Researcher: An arginine on a strand of our target, an NlpC/P60 family protein from Succinivibrionaceae, meets three glutamates of a 63-residue minibinder.

The target is MWLNHYLLIRHTPNGRKYPFLDCWGLVIEFYRRELGIELDDYTDFSIKDGYEKESERGGFMEVSGSEAEKGDVIAFFRHGQIFHVAVYLGRGEMLHTGLNRHARVEKIKSMQFVESRFYRYRDISLTACPEPQNCPC

The starting binder is QIFNPEIQAEVDELLEEAVKGGESNVDYAMEFLQYILLNAGMSLEEAERIVEEFRKEVMRRKQ

Predicted complex (target, then binder):
Amino acid sequence: MWLNHYLLIRHTPNGRKYPFLDCWGLVIEFYRRELGIELDDYTDFSIKDGYEKESERGGFMEVSGSEAEKGDVIAFFRHGQIFHVAVYLGRGEMLHTGLNRHARVEKIKSMQFVESRFYRYRDISLTACPEPQNCPC
Amino acid sequence: QIFNPEIQAEVDELLEEAVKGGESNVDYAMEFLQYILLNAGMSLEEAERIVEEFRKEVMRRKQ
Repeated sequence: MWLNHYLLIRHTPNGRKYPFLDCWGLVIEFYRRELGIELDDYTDFSIKDGYEKESERGGFMEVSGSEAEKGDVIAFFRHGQIFHVAVYLGRGEMLHTGLNRHARVEKIKSMQFVESRFYRYRDISLTACPEPQNCPC
Repeated sequence: QIFNPEIQAEVDELLEEAVKGGESNVDYAMEFLQYILLNAGMSLEEAERIVEEFRKEVMRRKQ
């Protein structure tokens, strides 16, 4: 099962080497393994000066929650500051790892008191399936 | 825990949100706390200790 690879991830602050990854490290691993895309290690949604437009973050374009699809990145904000990311799996579910618990699939709605936004990678056409219904993903 | 007034206010708010929320909110409060402590220049080791004390306080208040 493809999910088992990610369930072995041990959350490690600033982790970038599987299976020791932080939340962004998990996203990078998913994109590399499932999509064939090499994301920049230092690209994150916590832009230190905050000057990027909300609709564009490190090669990602914001999409509405109603248009979000499997493989999009979910970013979580508190008081306008990003603090966590996940991979959207569709149907209100996300794959993520965080400080207190192992990598897991859970409902986005379990996160209260925070804002979530969805982001799609702009250059996904280099390795992405052009027709979702025809992809094994 | 005692911080400058701005950080202390943020910690107090996170604590309230974590106590009122479920397990996922506890997780996020801990992660955000660690993030702000590291951004304030704290070592990872000290931040991890403070985050663990925060978790214990959250659990104590939920009882």

Modeller: All structures and binding outcomes here are computed, not measured. That arginine is Arg78, facing binder helix 1, while helix 2 reaches target Phe83, His84 and Arg101. Residues I number below 40 are the binder's, and the rest are the target's. Each trial modifies the baseline, the best design so far.

Researcher: Would the L14Y, E17Y, E23W variant outcompete the starting design?

Modeller: No, it is predicted to lose badly. The replacements remove Leu14, which rests against Arg78, and two glutamates paired with Arg78 and Arg101. Losing those charges may matter, but no reliable pose emerges.

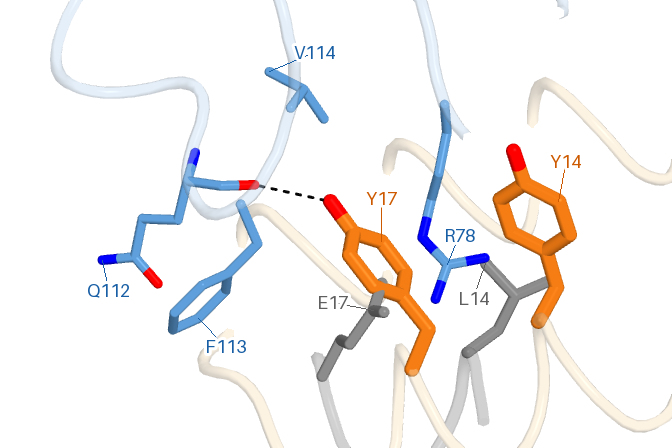
E17Y and L14Y near target Arg78 and Phe113, with old side chains gray, new ones orange and target residues blue. In every panel, a dashed line is a polar contact in that particular model; a bond that most other predictions lack is treated as absent in the text.

Researcher: Rank S24Q with E31P against the baseline.

Modeller: The baseline is predicted to bind more strongly. Its Ser24 hydrogen-bonds to Glu106 and Ser110, and Glu31 to His84. The variant's placement is uncertain, though proline could distort helix 2.

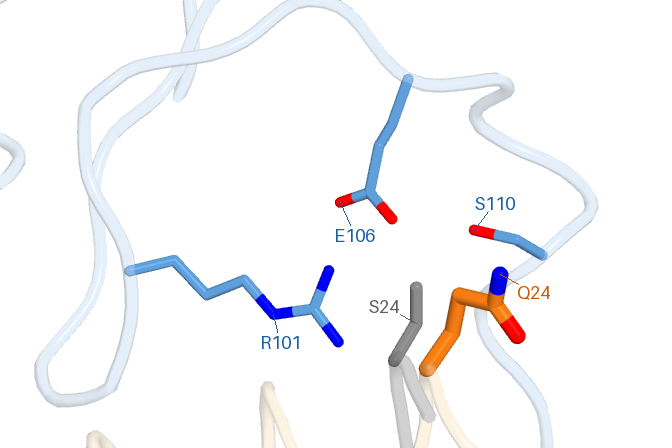
S24Q near target Glu106 and Ser110.

Researcher: Predict how E10W with S24L affects complex formation.

Modeller: It should be about unchanged, so the baseline stays. Trp10 trades an Arg78 salt bridge for packing against His79 and Gln81, and Leu24 trades hydrogen bonds for packing. Gains and losses may cancel.

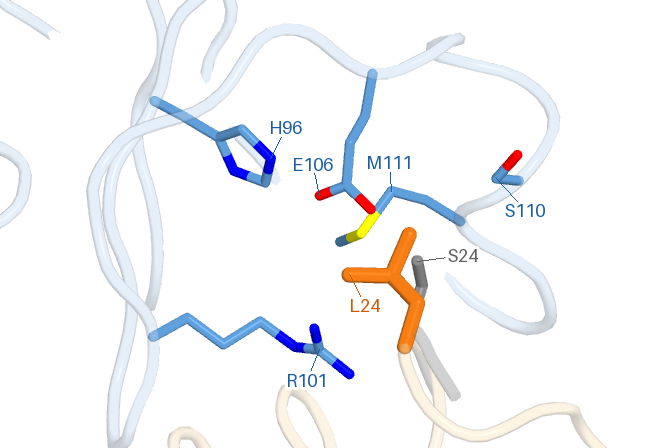
S24L near target Glu106, Ser110 and Met111.

Researcher: Is binding preserved with L14H and N25D?

Modeller: No, predicted binding is reduced. Leu14 normally lies against Arg78, and Asn25 hydrogen-bonds to Gln112. Without a dependable pose, the contacts cannot explain the loss.

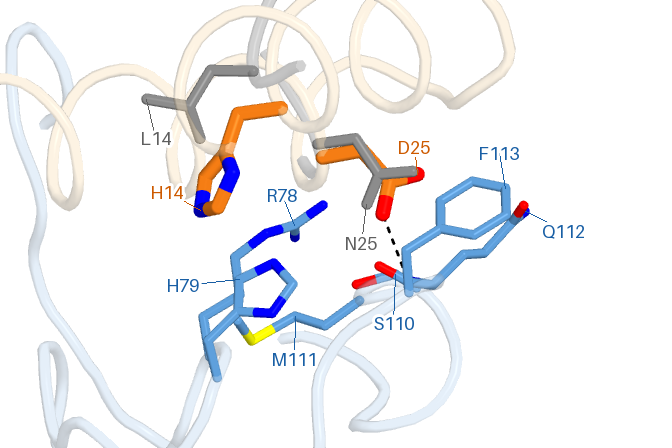
N25D and L14H near target Arg78 and Gln112.

Researcher: Can I order E13D, F32W and Y35M together without losing binding?

Modeller: No, binding is expected to drop. Glu13 pairs with Arg78, Phe32 sits against Arg78, Gln81 and Phe83, and Tyr35 hydrogen-bonds to Gln81. Tryptophan might crowd that patch, but the new arrangement is unclear.

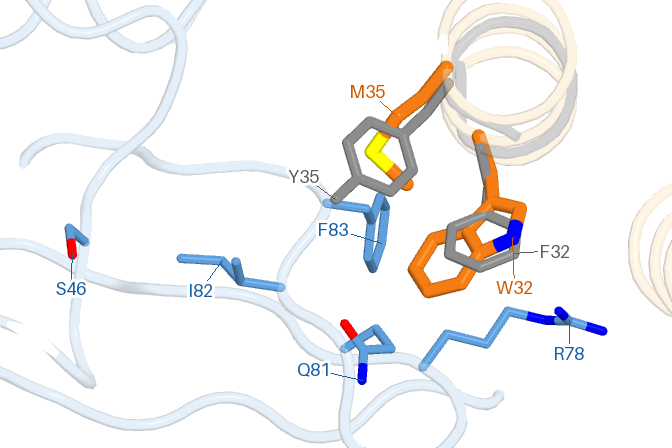
F32W and Y35M near target Arg78, Gln81 and Phe83.

Researcher: Does E17D favour or disfavour binding?

Modeller: It favours predicted binding and joins the baseline. Asp17 keeps the Arg78 salt bridge and Phe113 contact. Gly22 and Glu31 gain hydrogen bonds to Gln112 and the Leu99 backbone, while Glu10 and Glu13 lose their Arg78 bridges and Ser24 its Ser110 bond. The shorter acid may let the binder settle differently.

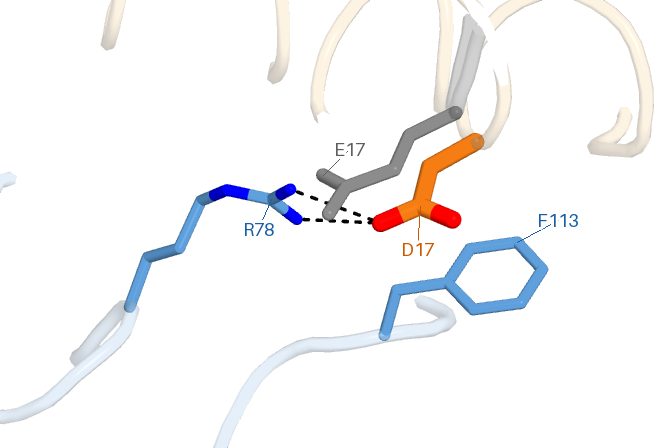
E17D near target Arg78 and Phe113.

Researcher: Would E10N, M30E and Y35V together outcompete that baseline?

Modeller: Yes, the prediction is that they would, and all carry forward. Glu30 hydrogen-bonds to Asn100, which methionine only grazes. Val35 gives up tyrosine's Gln81 hydrogen bond but nestles against Ile47, Gln81 and Phe83, while Asn39 now bonds to Gln81. Position 10 stays peripheral. No single replacement can take the credit.

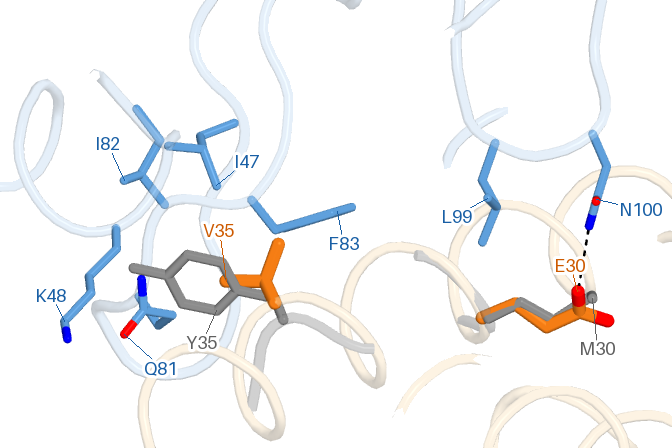
Y35V and M30E near target Gln81, Phe83 and Asn100.

Researcher: Which binds more strongly, the baseline or E23D with F32Y?

Modeller: The variant appears stronger in the model and becomes the baseline. Asp23 brushes Arg101, whereas Glu23 has no stable partner by this stage. Tyr32 meets the same residues as phenylalanine, so the contacts leave the gain unexplained.

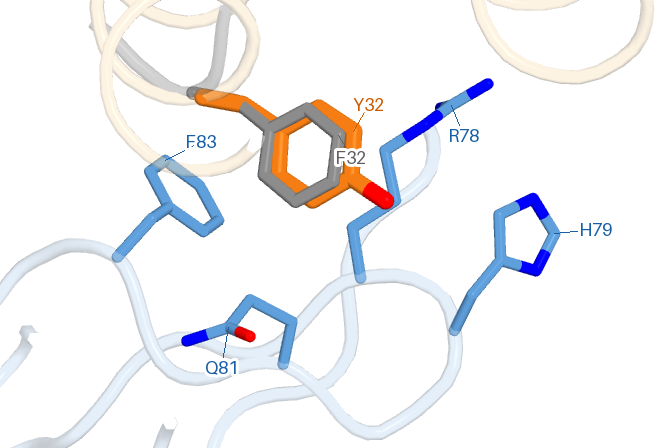
F32Y near target Arg78, Gln81 and Phe83.

Researcher: What do E13R and Y32F do to complex formation?

Modeller: They are predicted to disfavour it. Arg13 keeps the His79 hydrogen bond but loses the Arg78 salt bridge, and ring contacts at 32 persist. Charge repulsion is plausible, though the missing hydroxyl could also contribute.

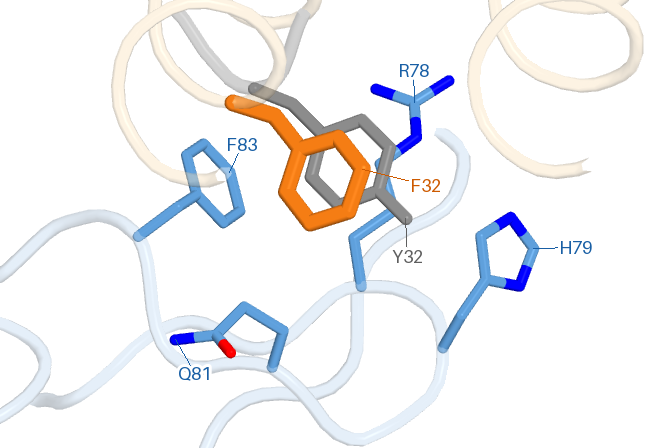
Y32F near target Arg78, His79 and Phe83.

Researcher: Does binding survive G22N with N39L?

Modeller: Yes, predicted binding is essentially preserved, though neither is adopted. Asn22 adds a hydrogen bond to Gln112, while Leu39 exchanges its Gln81 hydrogen bond for packing.

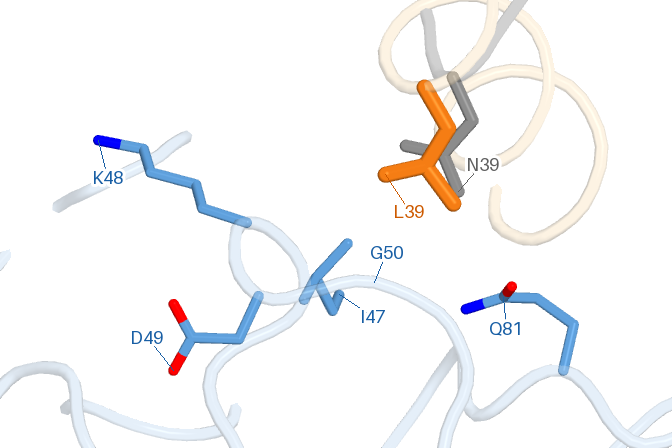
N39L near target Gly50 and Gln81.

Researcher: Could I order A29M with N39K without worrying about binding?

Modeller: Yes, binding is expected to improve, and both are kept. Unlike alanine, Met29 just reaches Arg78, Gln112 and Val114. Lys39 retains the Gln81 hydrogen bond, and Asn25 loses some hydrogen bonding. These changes do not clearly explain the gain.

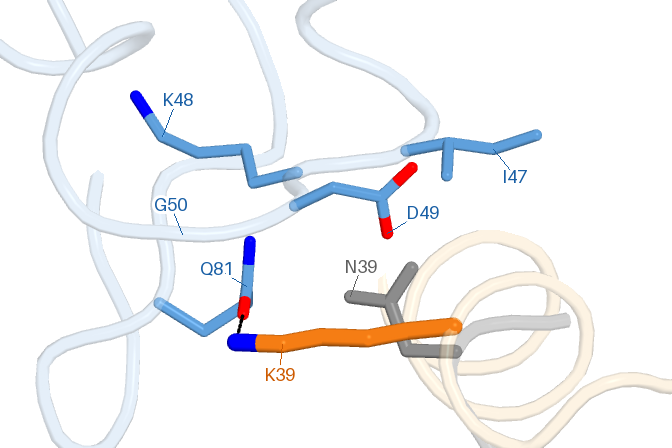
N39K near target Asp49, Gly50 and Gln81.

Researcher: Comment on whether N25D, D27M and Y28A together favour binding.

Modeller: They favour it in the model and enter the baseline. Met27 gives up polar links to Asn100 and Arg101 to lie against His84, Gly98, Arg101 and Met111. Ala28 touches Phe83, abandoning tyrosine's contacts with His96, Arg104, Glu106 and Met111, which perhaps makes room for methionine. Asp25 adds a Gln112 hydrogen bond, Asp23 bridges to Arg101 and Arg104, and Glu13 pairs with Arg78. N25D also appears in an earlier losing pair, so a group's outcome cannot judge each member.

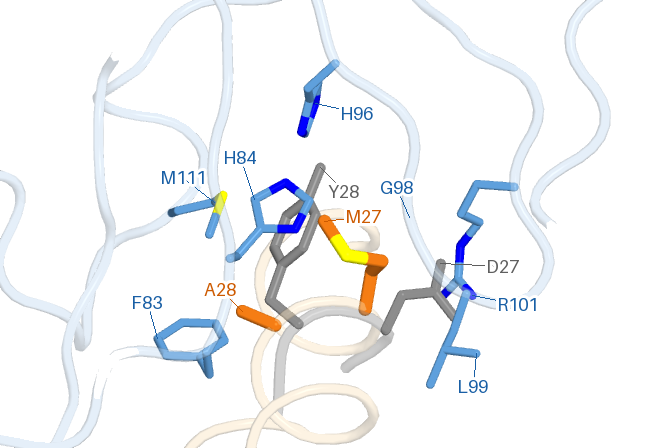
D27M and Y28A near target Phe83, His84 and Met111.

Researcher: Would K39L outcompete this baseline?

Modeller: Plausibly not; they are evenly matched in the prediction, and lysine stays. Leucine still touches Gln81 but loses the hydrogen bond and the Gly50 contact, suggesting neither is essential.

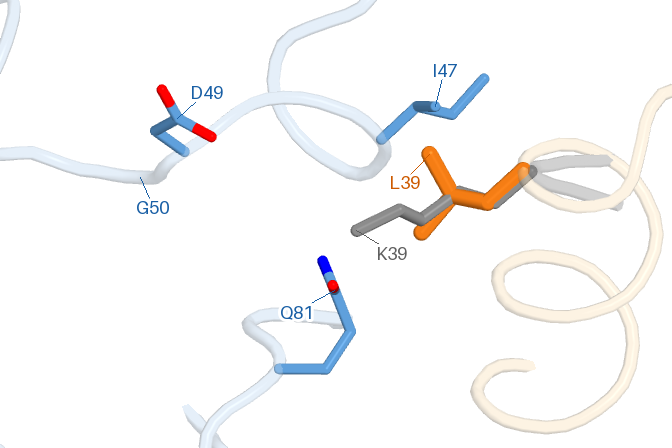
K39L near target Gly50 and Gln81.

Researcher: How does M27L rank against the baseline?

Modeller: Their predicted binding looks equivalent, so methionine remains. Leucine keeps Gly98 and Arg101 but not His84 or Met111. A shorter hydrophobic side chain apparently suffices.

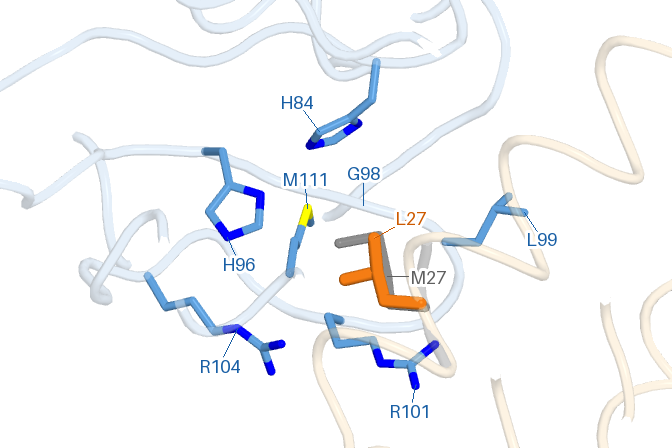
M27L near target His84, Gly98 and Arg101.

Researcher: Predict complex formation with L14F, S24V and M27R.

Modeller: It is predicted to be strongly disfavoured, with no trustworthy pose. Valine lacks Ser24's hydroxyl for bonding to Arg104, Glu106 and Ser110. Arg27 would put positive charge where methionine meets Arg101, and Phe14 adds bulk beside Arg78. Any could contribute.

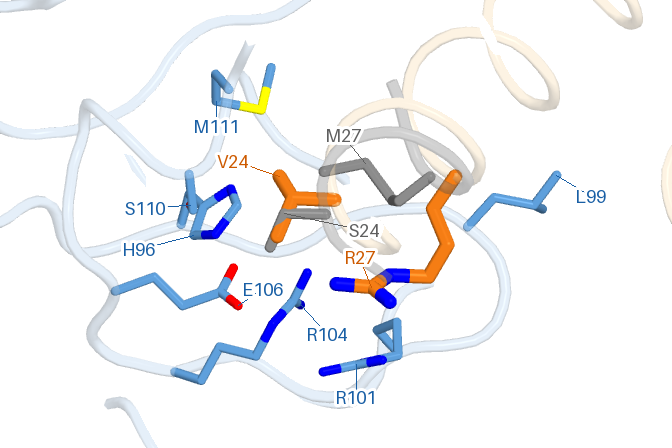
M27R and S24V near target Arg101, Arg104 and Glu106.

Researcher: Is binding preserved with L14S and K39S?

Modeller: Yes, it is expected to hold steady, and the baseline stands. Ser14 hydrogen-bonds to Arg78 in place of leucine's packing, while Ser39 loses steady contact with Gly50 and Gln81. Both positions seem to tolerate a small polar residue.

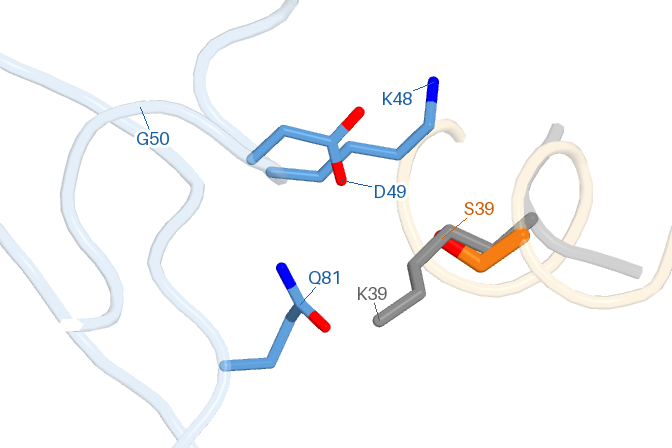
K39S near target Gly50 and Gln81.

Researcher: Can I order D17F, E31K and V35W together and keep binding?

Modeller: No, predicted binding falls sharply. This removes the Asp17 charge facing Arg78, reverses the Glu31 charge beside His84 and Leu99, and enlarges Val35 beside Phe83. Each is a possible cause, but the variant cannot be placed reliably.

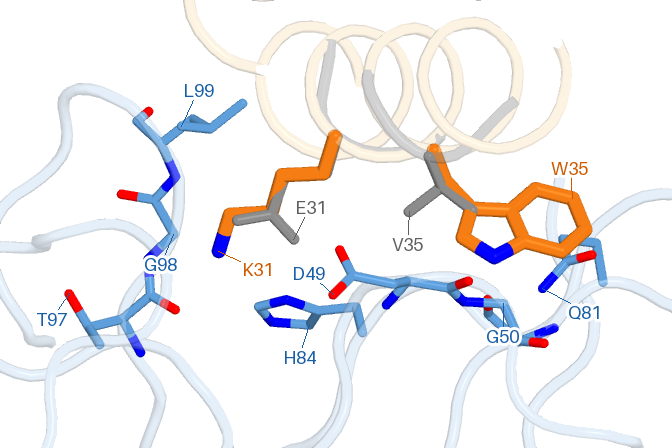
E31K and V35W laid onto the earlier design's pose, near target Gln81, His84 and Leu99.

Researcher: Does E30W with L38R favour or disfavour binding?

Modeller: It disfavours predicted binding. Trp30 leans on Asn100 instead of forming glutamate's salt bridge with Arg101, and position 38 has no lasting contact either way. The lost bridge is a plausible cause, though not isolated.

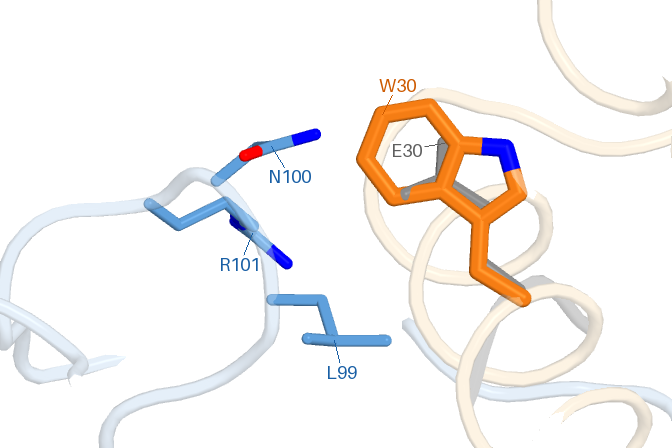
E30W near target Asn100 and Arg101.

Researcher: Which design is best overall?

Modeller: The one carrying E10N, E17D, E23D, N25D, D27M, Y28A, A29M, M30E, F32Y, Y35V and N39K. It is predicted to bind far better than the start, with a confidently modelled interface.

Its sequence is QIFNPEIQANVDELLEDAVKGGDSDVMAMEEYLQVILLKAGMSLEEAERIVEEFRKEVMRRKQ

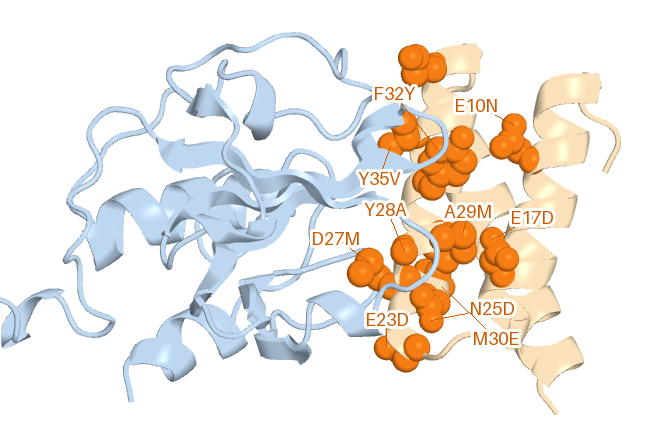
The final complex, with the target pale blue, the binder pale orange and side chains that differ from the start as orange spheres.

Researcher: What does this target want from a binder?

Modeller: The predictions favour acids facing its arginines: Glu13 and Asp17 at Arg78, Asp23 at Arg101 and Arg104, and Glu30 at Arg101. Only Asp17 shows a gain in isolation. Ser24, Asp25 and Glu31 supply hydrogen bonds around Ser110, Gln112 and His84 respectively. For packing, the favoured designs place methionine or leucine at 27, with small Ala28, aromatic Tyr32 and compact Val35 around target Phe83. Position 39 is permissive.

The predictions discourage positive charge at binder positions 13, 27 and 31, proline at 31, rings at 14 and 17, and tryptophan at 23, 30, 32 or 35. Those warnings all come from combined replacements, so each remains an inference.